# Side-chain substitutions in a minibinder against TsaE

The target is the tRNA threonylcarbamoyladenosine biosynthesis protein TsaE from Cyanophyceae.

Target sequence: MPETITIEVYADNLHATQAIATQLAQLVQAGTIILLEGNLGSGKTTFMQAFGYALGINTTIASPTFTLIDEYIEGRLPLYHIDLYRLEPSQVPSLHLEEYWRGEDFPLGVVAIEWASKLPSIPAEHLKINLSAPMQSSCNKNEDLYLSQTDITLDEDFIDNLPSDRLIQLIAQGATYVELLKQFQLA

Starting 65-residue minibinder: MPPDYDVYFEKNTVYVRADGRLLVFYADDDDEEARELARLAANLVAILREAGADNFAIRVTYTKQ

Modelled complex:
């Protein structure tokens, strides 16, 4: 099975989303494939705008729902922003999207794909970013999360006391993306 | 100087909270993977606090091939 890291950030506001996007933009390399998911209001636009700005893109970035593919070439790396929302999966192969990460006809950059489940096959190595809006608070009371190293119910205590406004998940599939996420640090 | 956060980990999962509540776990110093995950979690905390994200929790899970 491929090597993976999952980072889950639970937070109260979009500052976390902006910070993660900004730092990730400093780490990505040519050939990076990002699968971006998030419902309306989850911070997806905030993420992409912070990410693009940190790459050096001054153009306003929005989901290319109607254009399918937007290309931004003014930053540190090309950014290919793809939104497959309007397509059926059977329509996607004719777009030859793999050319954006193969480097044959396009300079290698960062490919950010929304609605990647529409792809005929998902690249085996990639970074998946899931953004969630506020979840139900079927309210358990706040509990102290003060635990010793001998507590075997750690996951249960963690889950019961999370900030519930935002969840940012970064899921690295494959060694290249695992090493990328391990490089997070304050510049 | 570390911020007001605590890092804990169990096996290949690290837990962090930075809201004044404490989750504390001690890692075996010989566990290189645990040290790497703890470093990543601490770096994420620093990033979030510098950006003004005041109430957050972080979970990091690593699966080796």
């Amino acid at each position: 099975m491929p090597e993976t890291i999952t980072i889950e950030v639970y937070a109260d506001n979009l500052h976390a989303t902006q910070a993660i996007a900004t730092q990730l933009a400093q780490l990505v390399q040519a050939g990076t494939i990002i699968l971006l998911e998030g419902n309306l209001g989850s911070g997806k636009t905030t993420f992409m705008q912070a990410f693009g700005y940190a790459l050096g893109i001054n153009t306003t970035i929005a989901s290319p729902t109607f254009t399918l593919i937007d290309e931004y070439i003014e930053g540190r790396l090309p950014l290919y922003h793809i939104d497959l929302y309007r397509l059926e999966p059977s329509q996607v192969p004719s777009l030859h999207l793999e050319e954006y990460w193969r480097g044959e006809d396009f300079p290698l950059g960062v490919v950010a794909i929304e609605w990647a489940s529409k792809l005929p096959s998902i690249p085996a190595e990639h970074l998946k970013i899931n953004l969630s809006a506020p979840m139900q608070s079927s309210c358990n009371k706040n509990e102290d999360l003060y635990l010793s190293q001998t507590d075997i119910t750690l996951d249960e205590d963690f889950i019961d006391n999370l900030p519930s406004d935002r969840l940012i998940q970064l899921i690295a599939q494959g060694a290249t993306y695992v090493e990328l996420l391990k490089q997070f640090q304050l510049a | 100087m570390p911020p007001d956060y605590d890092v804990y980990f169990e096996k290949n999962t690290v837990y962090v909270r930075a809201d004044g509540r404490l989750l504390v776990f001690y890692a075996d110093d010989d566990d290189e993977e645990a040290r790497e995950l703890a470093r990543l979690a601490a770096n994420l905390v620093a990033i979030l606090r510098e950006a003004g994200a005041d109430n957050f929790a972080i979970r990091v899970t690593y699966t080796k091939q």

All structures and effects on binding described here are computed rather than measured.

## The pairing strand and adjoining helix

The first trial combines the binder substitutions Glu50Ser and Ala57Tyr. Glu50, in the helix, touches target Leu186, while Ala57, in the second strand, pairs with the backbone of target Tyr10 and contacts Phe158. If both are introduced, predicted binding stays about the same. Ser50 retains its contact and Tyr57 adds packing against target Tyr10, Ile159 and Leu162, perhaps offset by hydrogen bonds lost elsewhere.

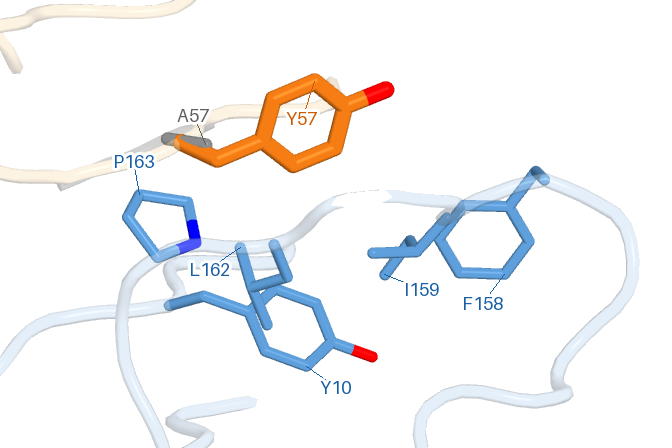
Ala57Tyr near target Tyr10, Phe158, Ile159 and Leu162, with the old side chain gray, the new one orange and target residues blue. Only one of the repeated predictions is pictured each time, with dashes for its possible hydrogen bonds; some don't hold up in repeat predictions, and the text doesn't count them.

Leu22Met alters a loop residue without stable target contacts, and Thr63Arg a strand residue paired with target Thr4. This variant is expected to bind as well as the parent sequence, the best design so far. Met22 remains unengaged and Arg63 preserves the pairing, which depends on backbone atoms.

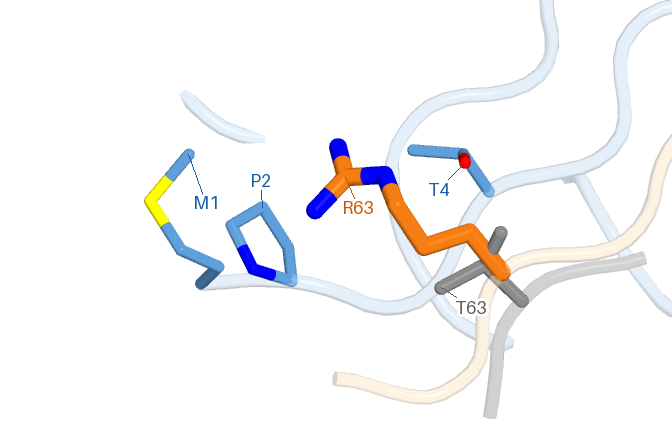
Thr63Arg beside target Met1, Pro2 and Thr4.

Ala57Leu revisits the position beside target Phe158, together with Tyr62Lys, which replaces a ring touching target Ile5 and hydrogen-bonding to Glu3. Under these substitutions, predicted affinity moves downward. Leu57 exchanges target Phe158 for other nonpolar neighbours. Lys62 forms a salt bridge with target Glu3 but approaches Lys182, and that repulsion may contribute.

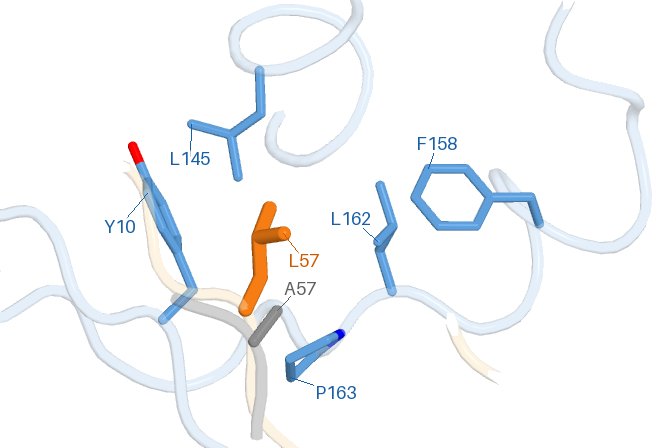
Ala57Leu among target Tyr10, Leu145, Phe158, Leu162 and Pro163.

Asn43Asp and Ala51Asp both lie in the helix, where Asn43 hydrogen-bonds to the backbone of target Phe184 and Ala51 grazes target His15 and Ala19. With the parent sequence as the baseline, the pair lowers computed affinity. Asp43 loses the hydrogen bond, plausibly because a carboxylate cannot donate one as an amide does, and Asp51 places a charge against nonpolar target Ala19.

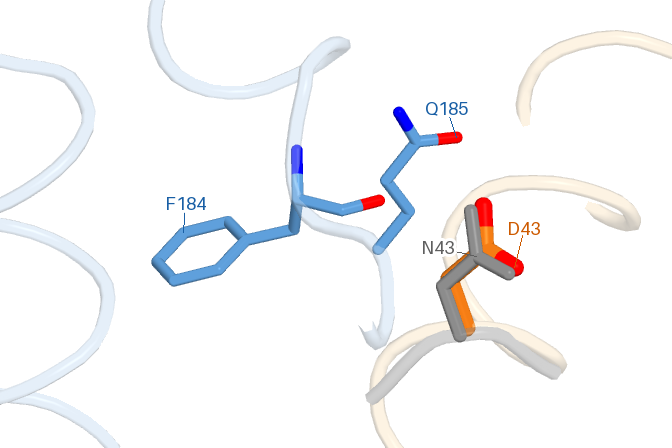
Asn43Asp beside target Phe184 and Gln185.

## The sheet and the helix centre

The next trial pairs Phe56Tyr with Arg59Glu. Phe56 rests on target Ala11, while Arg59 touches target Phe158 and forms salt bridges with Glu8 and Asp155. In terms of predicted binding, this is a large step backward. Tyr56 makes only glancing contact, and Glu59 keeps its backbone pairing but loses both salt bridges. Placing an acid beside target Glu8 is the likelier cause, although neither substitution is tested alone.

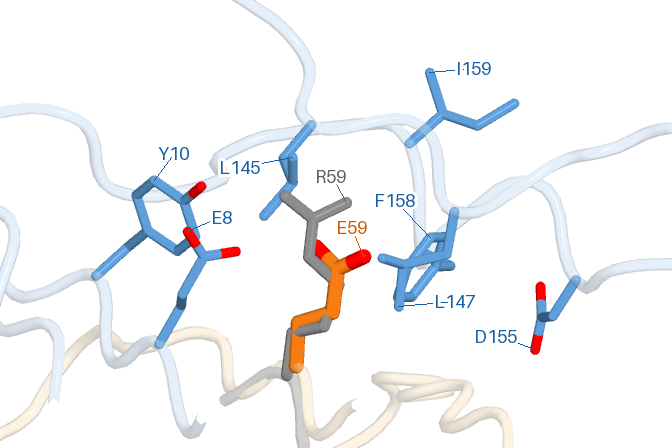
Arg59Glu near target Glu8, Asp155 and Phe158.

Arg17His replaces a first-strand residue hydrogen-bonded to the backbone of target Asn161, and Phe56Gln removes the ring on target Ala11. If these are introduced, binding is predicted to weaken. His17 has no lasting contact, Gln56 only brushes target Tyr10, and the binder shifts position. Histidine may lack the necessary reach, and glutamine the nonpolar surface.

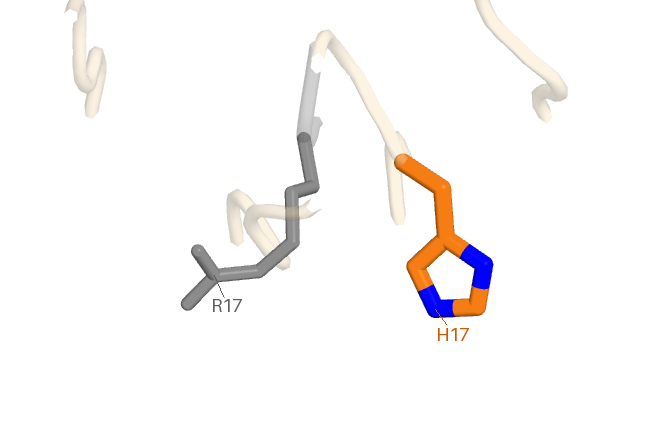
Arg17His, with the old binder superimposed on the new pose and no target residue close enough to draw.

Leu44Ile and Leu48Ser alter neighbouring helical turns. Leu44 lies against target Ile7 and Phe184, and Leu48 against target Val9, Ala16 and Ile20. The variant is expected to bind far less tightly than the parent sequence. Ile44 keeps both partners, whereas Ser48 merely skims target Ala16, suggesting that a small polar residue leaves this hydrophobic pocket unfilled.

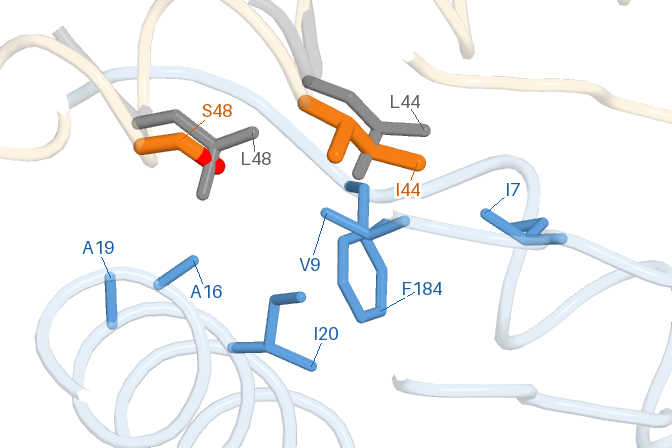
Leu44Ile and Leu48Ser facing target Ile7, Val9, Ala16, Ile20 and Phe184.

Tyr15Lys and Val60Gln alter both strands. Tyr15 contacts target Leu154 and Phe158 and hydrogen-bonds to Asp155, while Val60 touches target Ile7. Under this pair, modelled affinity falls. The binder shifts, Lys15 finds no stable partner, and Gln60 remains against target Ile7. Both the missing ring and the polar group on a nonpolar surface could be responsible.

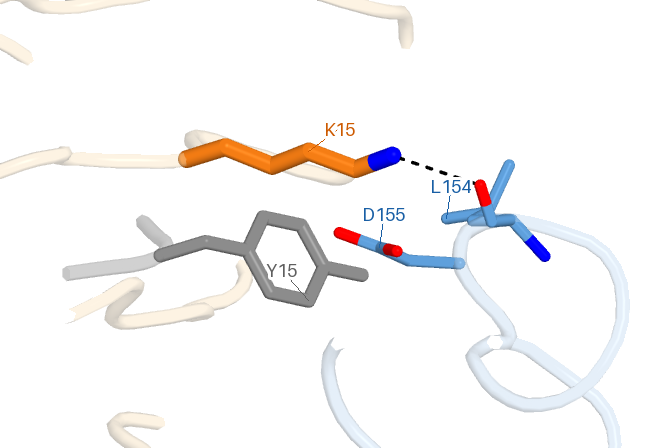
Tyr15Lys near target Leu154 and Asp155, with the old binder superimposed on the new pose.

## The loops and the helix flank

Leu22Gly and Asn55Asp both fall in loops. Leu22 has no persistent target contact, and Asn55 hydrogen-bonds to target Asp12. Relative to the parent sequence, the pair raises predicted affinity, and both substitutions are carried forward. Asp55 leaves target Asp12 for Pro163, which binder Arg17 now also touches, while Gly22 remains unengaged. These contacts do not clearly explain the gain.

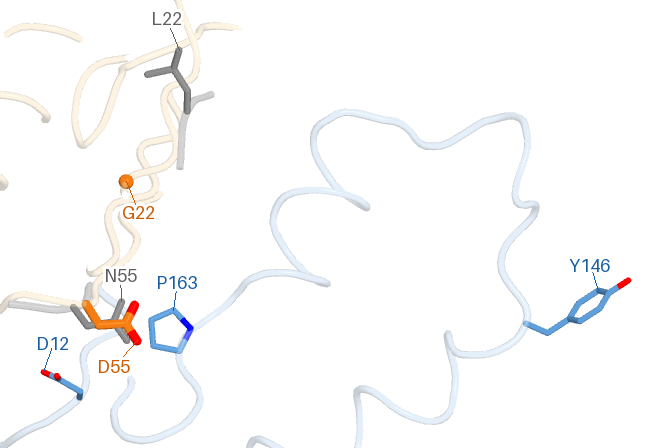
Asn55Asp and Leu22Gly with target Asp12, Tyr146 and Pro163.

Leu44Ile returns, at the position facing target Ile7 and Phe184, now with Ala46Arg beside target Leu186. For predicted binding, this is neither a gain nor a loss, and the parent sequence stands. Both new side chains retain those contacts. The apparent tolerance of Ile44 points to Leu48Ser as the main cause of the earlier large loss.

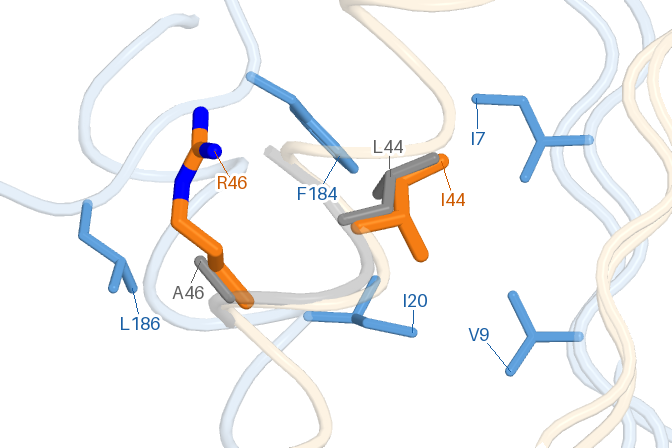
Leu44Ile and Ala46Arg near target Ile7, Phe184 and Leu186.

Tyr8Arg replaces a loop residue touching target Leu154, and Ala53Val one that has no stable contact in the current parent sequence. If both are introduced, binding is predicted to improve, and this variant becomes the parent sequence. Arg8 disengages, but Val53 settles against target Asn13, His15 and Ala16. The branched side chain probably fills space that alanine leaves open, though its contribution is not isolated.

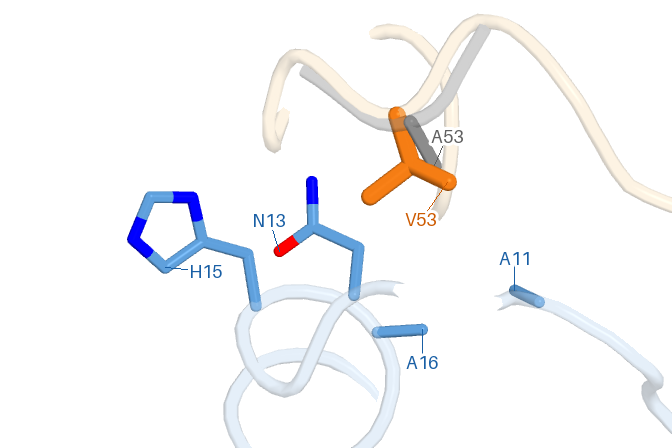
Ala53Val beside target Ala11, Asn13, His15 and Ala16.

## The helix face and its surroundings

Ile47Val shortens a residue touching target Ala19, Gln23 and Phe184 through Leu186, while Leu48Gln replaces the leucine on target Ala16. This variant is expected to bind much less tightly than the parent sequence. Val47 retains only target Ala19 and Gln23, Gln48 sits against target Val9 and Ala16, and the binder shifts. Reduced packing and an amide in a hydrophobic pocket may both matter.

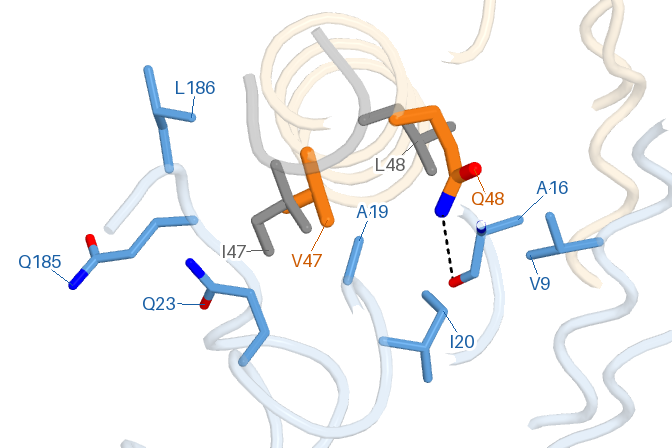
Ile47Val and Leu48Gln near target Val9, Ala16, Ala19, Gln23 and Leu186.

Leu40Met alters a helix residue contacting target Ile7, Leu181, Lys182 and Phe184, and Thr63Leu the strand position paired with target Thr4. Under these substitutions, computed affinity declines. Leu63 preserves the pairing, but Met40 touches only target Ile5 and Lys182. Since position 63 earlier accepted arginine, a poorer fit of methionine is the likelier explanation.

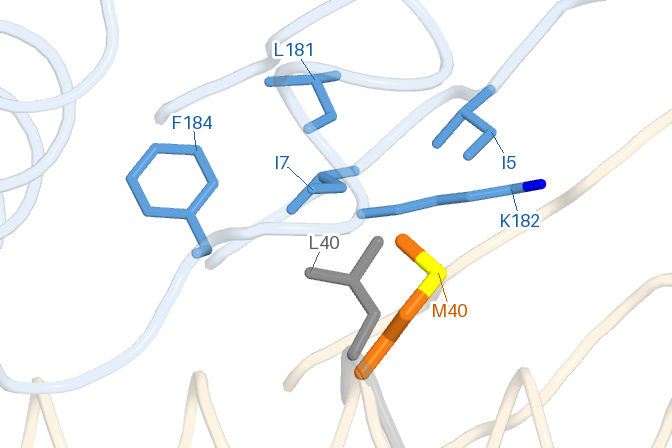
Leu40Met among target Ile5, Ile7, Leu181, Lys182 and Phe184.

Leu48Tyr and Ala57Tyr introduce rings where leucine touches target Ala16 and alanine touches target Phe158 and Pro163. Against the parent sequence, they sharply lower predicted affinity. Tyr48 adds contacts with target Val9 and Ile20, and Tyr57 with target Tyr10 and Leu162, but binder Leu40 loses target Leu181 and Lys182. Because Tyr57 appeared in a neutral pair earlier, Tyr48 may be too bulky for the helix to seat properly.

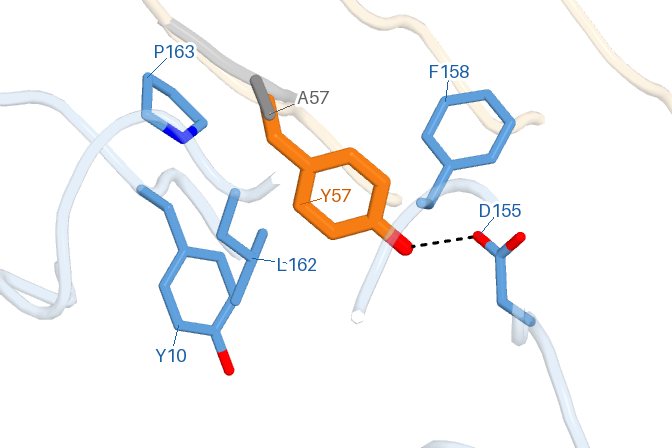
Ala57Tyr near target Tyr10, Asp155, Phe158, Leu162 and Pro163.

Gly22Leu and Asp55Asn restore the original loop residues. Gly22 is unengaged, and Asp55 lightly touches target Tyr10, Ala11 and Pro163. In terms of modelled binding, the reversion is a step backward. Leu22 finds no stable partner and Asn55 makes only faint contacts. This supports the earlier gain without revealing which substitution produces it, or how.

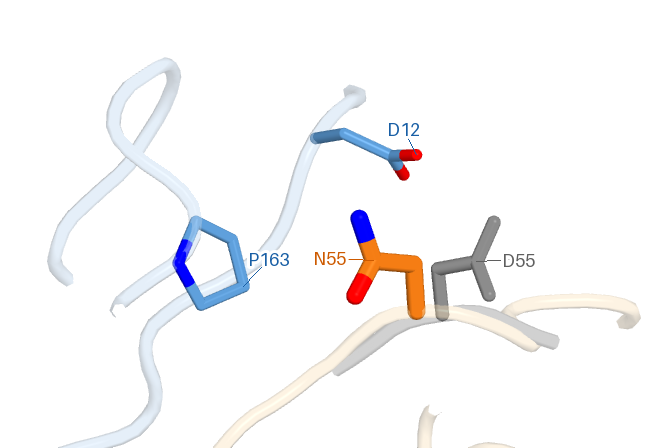
Asp55Asn near target Asp12 and Pro163.

Leu48Ala truncates the side chain on target Ala16, and Arg59Glu reverses the charge facing target Glu8 and Asp155. If both are introduced, binding is predicted to weaken greatly. No reliable binding arrangement emerges, so new contacts cannot be assigned. An underfilled pocket and charge repulsion would be consistent with the earlier trials.

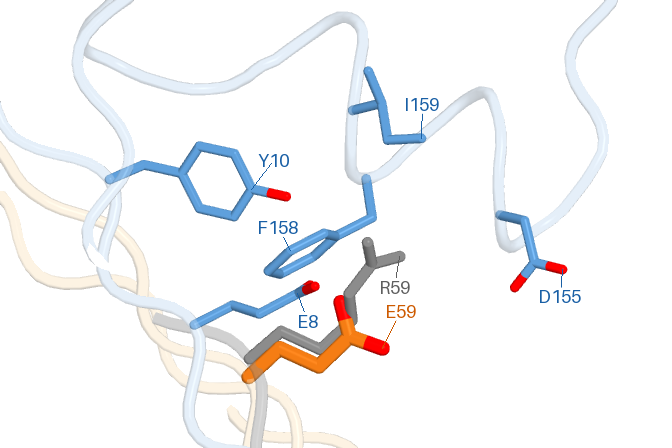
Arg59Glu with target Glu8, Tyr10, Asp155, Phe158 and Ile159.

## The interface as a whole

The best design carries Tyr8Arg, Leu22Gly, Ala53Val and Asn55Asp. It is predicted to bind better than the starting design, with a confidently modelled interface.

Final sequence: MPPDYDVRFEKNTVYVRADGRGLVFYADDDDEEARELARLAANLVAILREAGVDDFAIRVTYTKQ

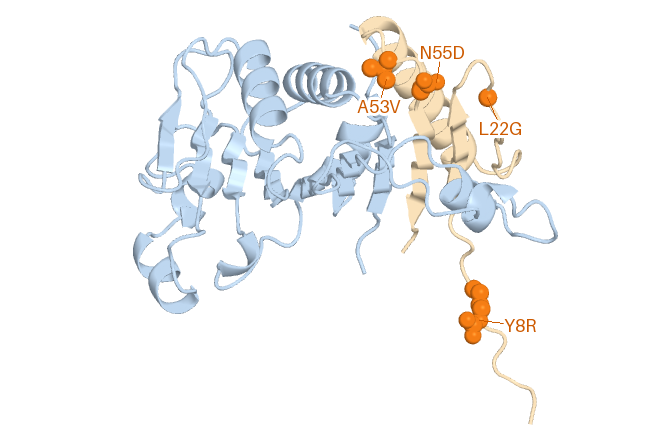
The final complex, with the target pale blue, the binder pale orange and side chains differing from the start as orange spheres.

The predictions favor a binder that pairs a strand with target Thr4 through Tyr10 and lays an aliphatic helix face beside it. Binder Leu40, Ile47 and Leu48, with leucine or isoleucine at 44, cover the surface around target Ile7, Ala16, Ala19 and Phe184, and Val53 extends this coverage. Position 48 appears especially selective, since every variant with a smaller, polar or aromatic residue there fares far worse, although each carries a second substitution.

Around this core, the predictions favor binder Arg59 facing target Glu8 and Asp155, Tyr15 against target Leu154 and Phe158, and Tyr62 beside target Glu3 and Ile5. The hydrogen-bond donors Arg17 and Asn43 suit the target backbone, and Gly22 with Asp55 is preferred as a pair. Binder positions 46, 50 and 63 appear more permissive. The changes to avoid are an acid at 59, loss of the donor at 43, and polar or poorly fitting side chains in the hydrophobic centre of the helix face.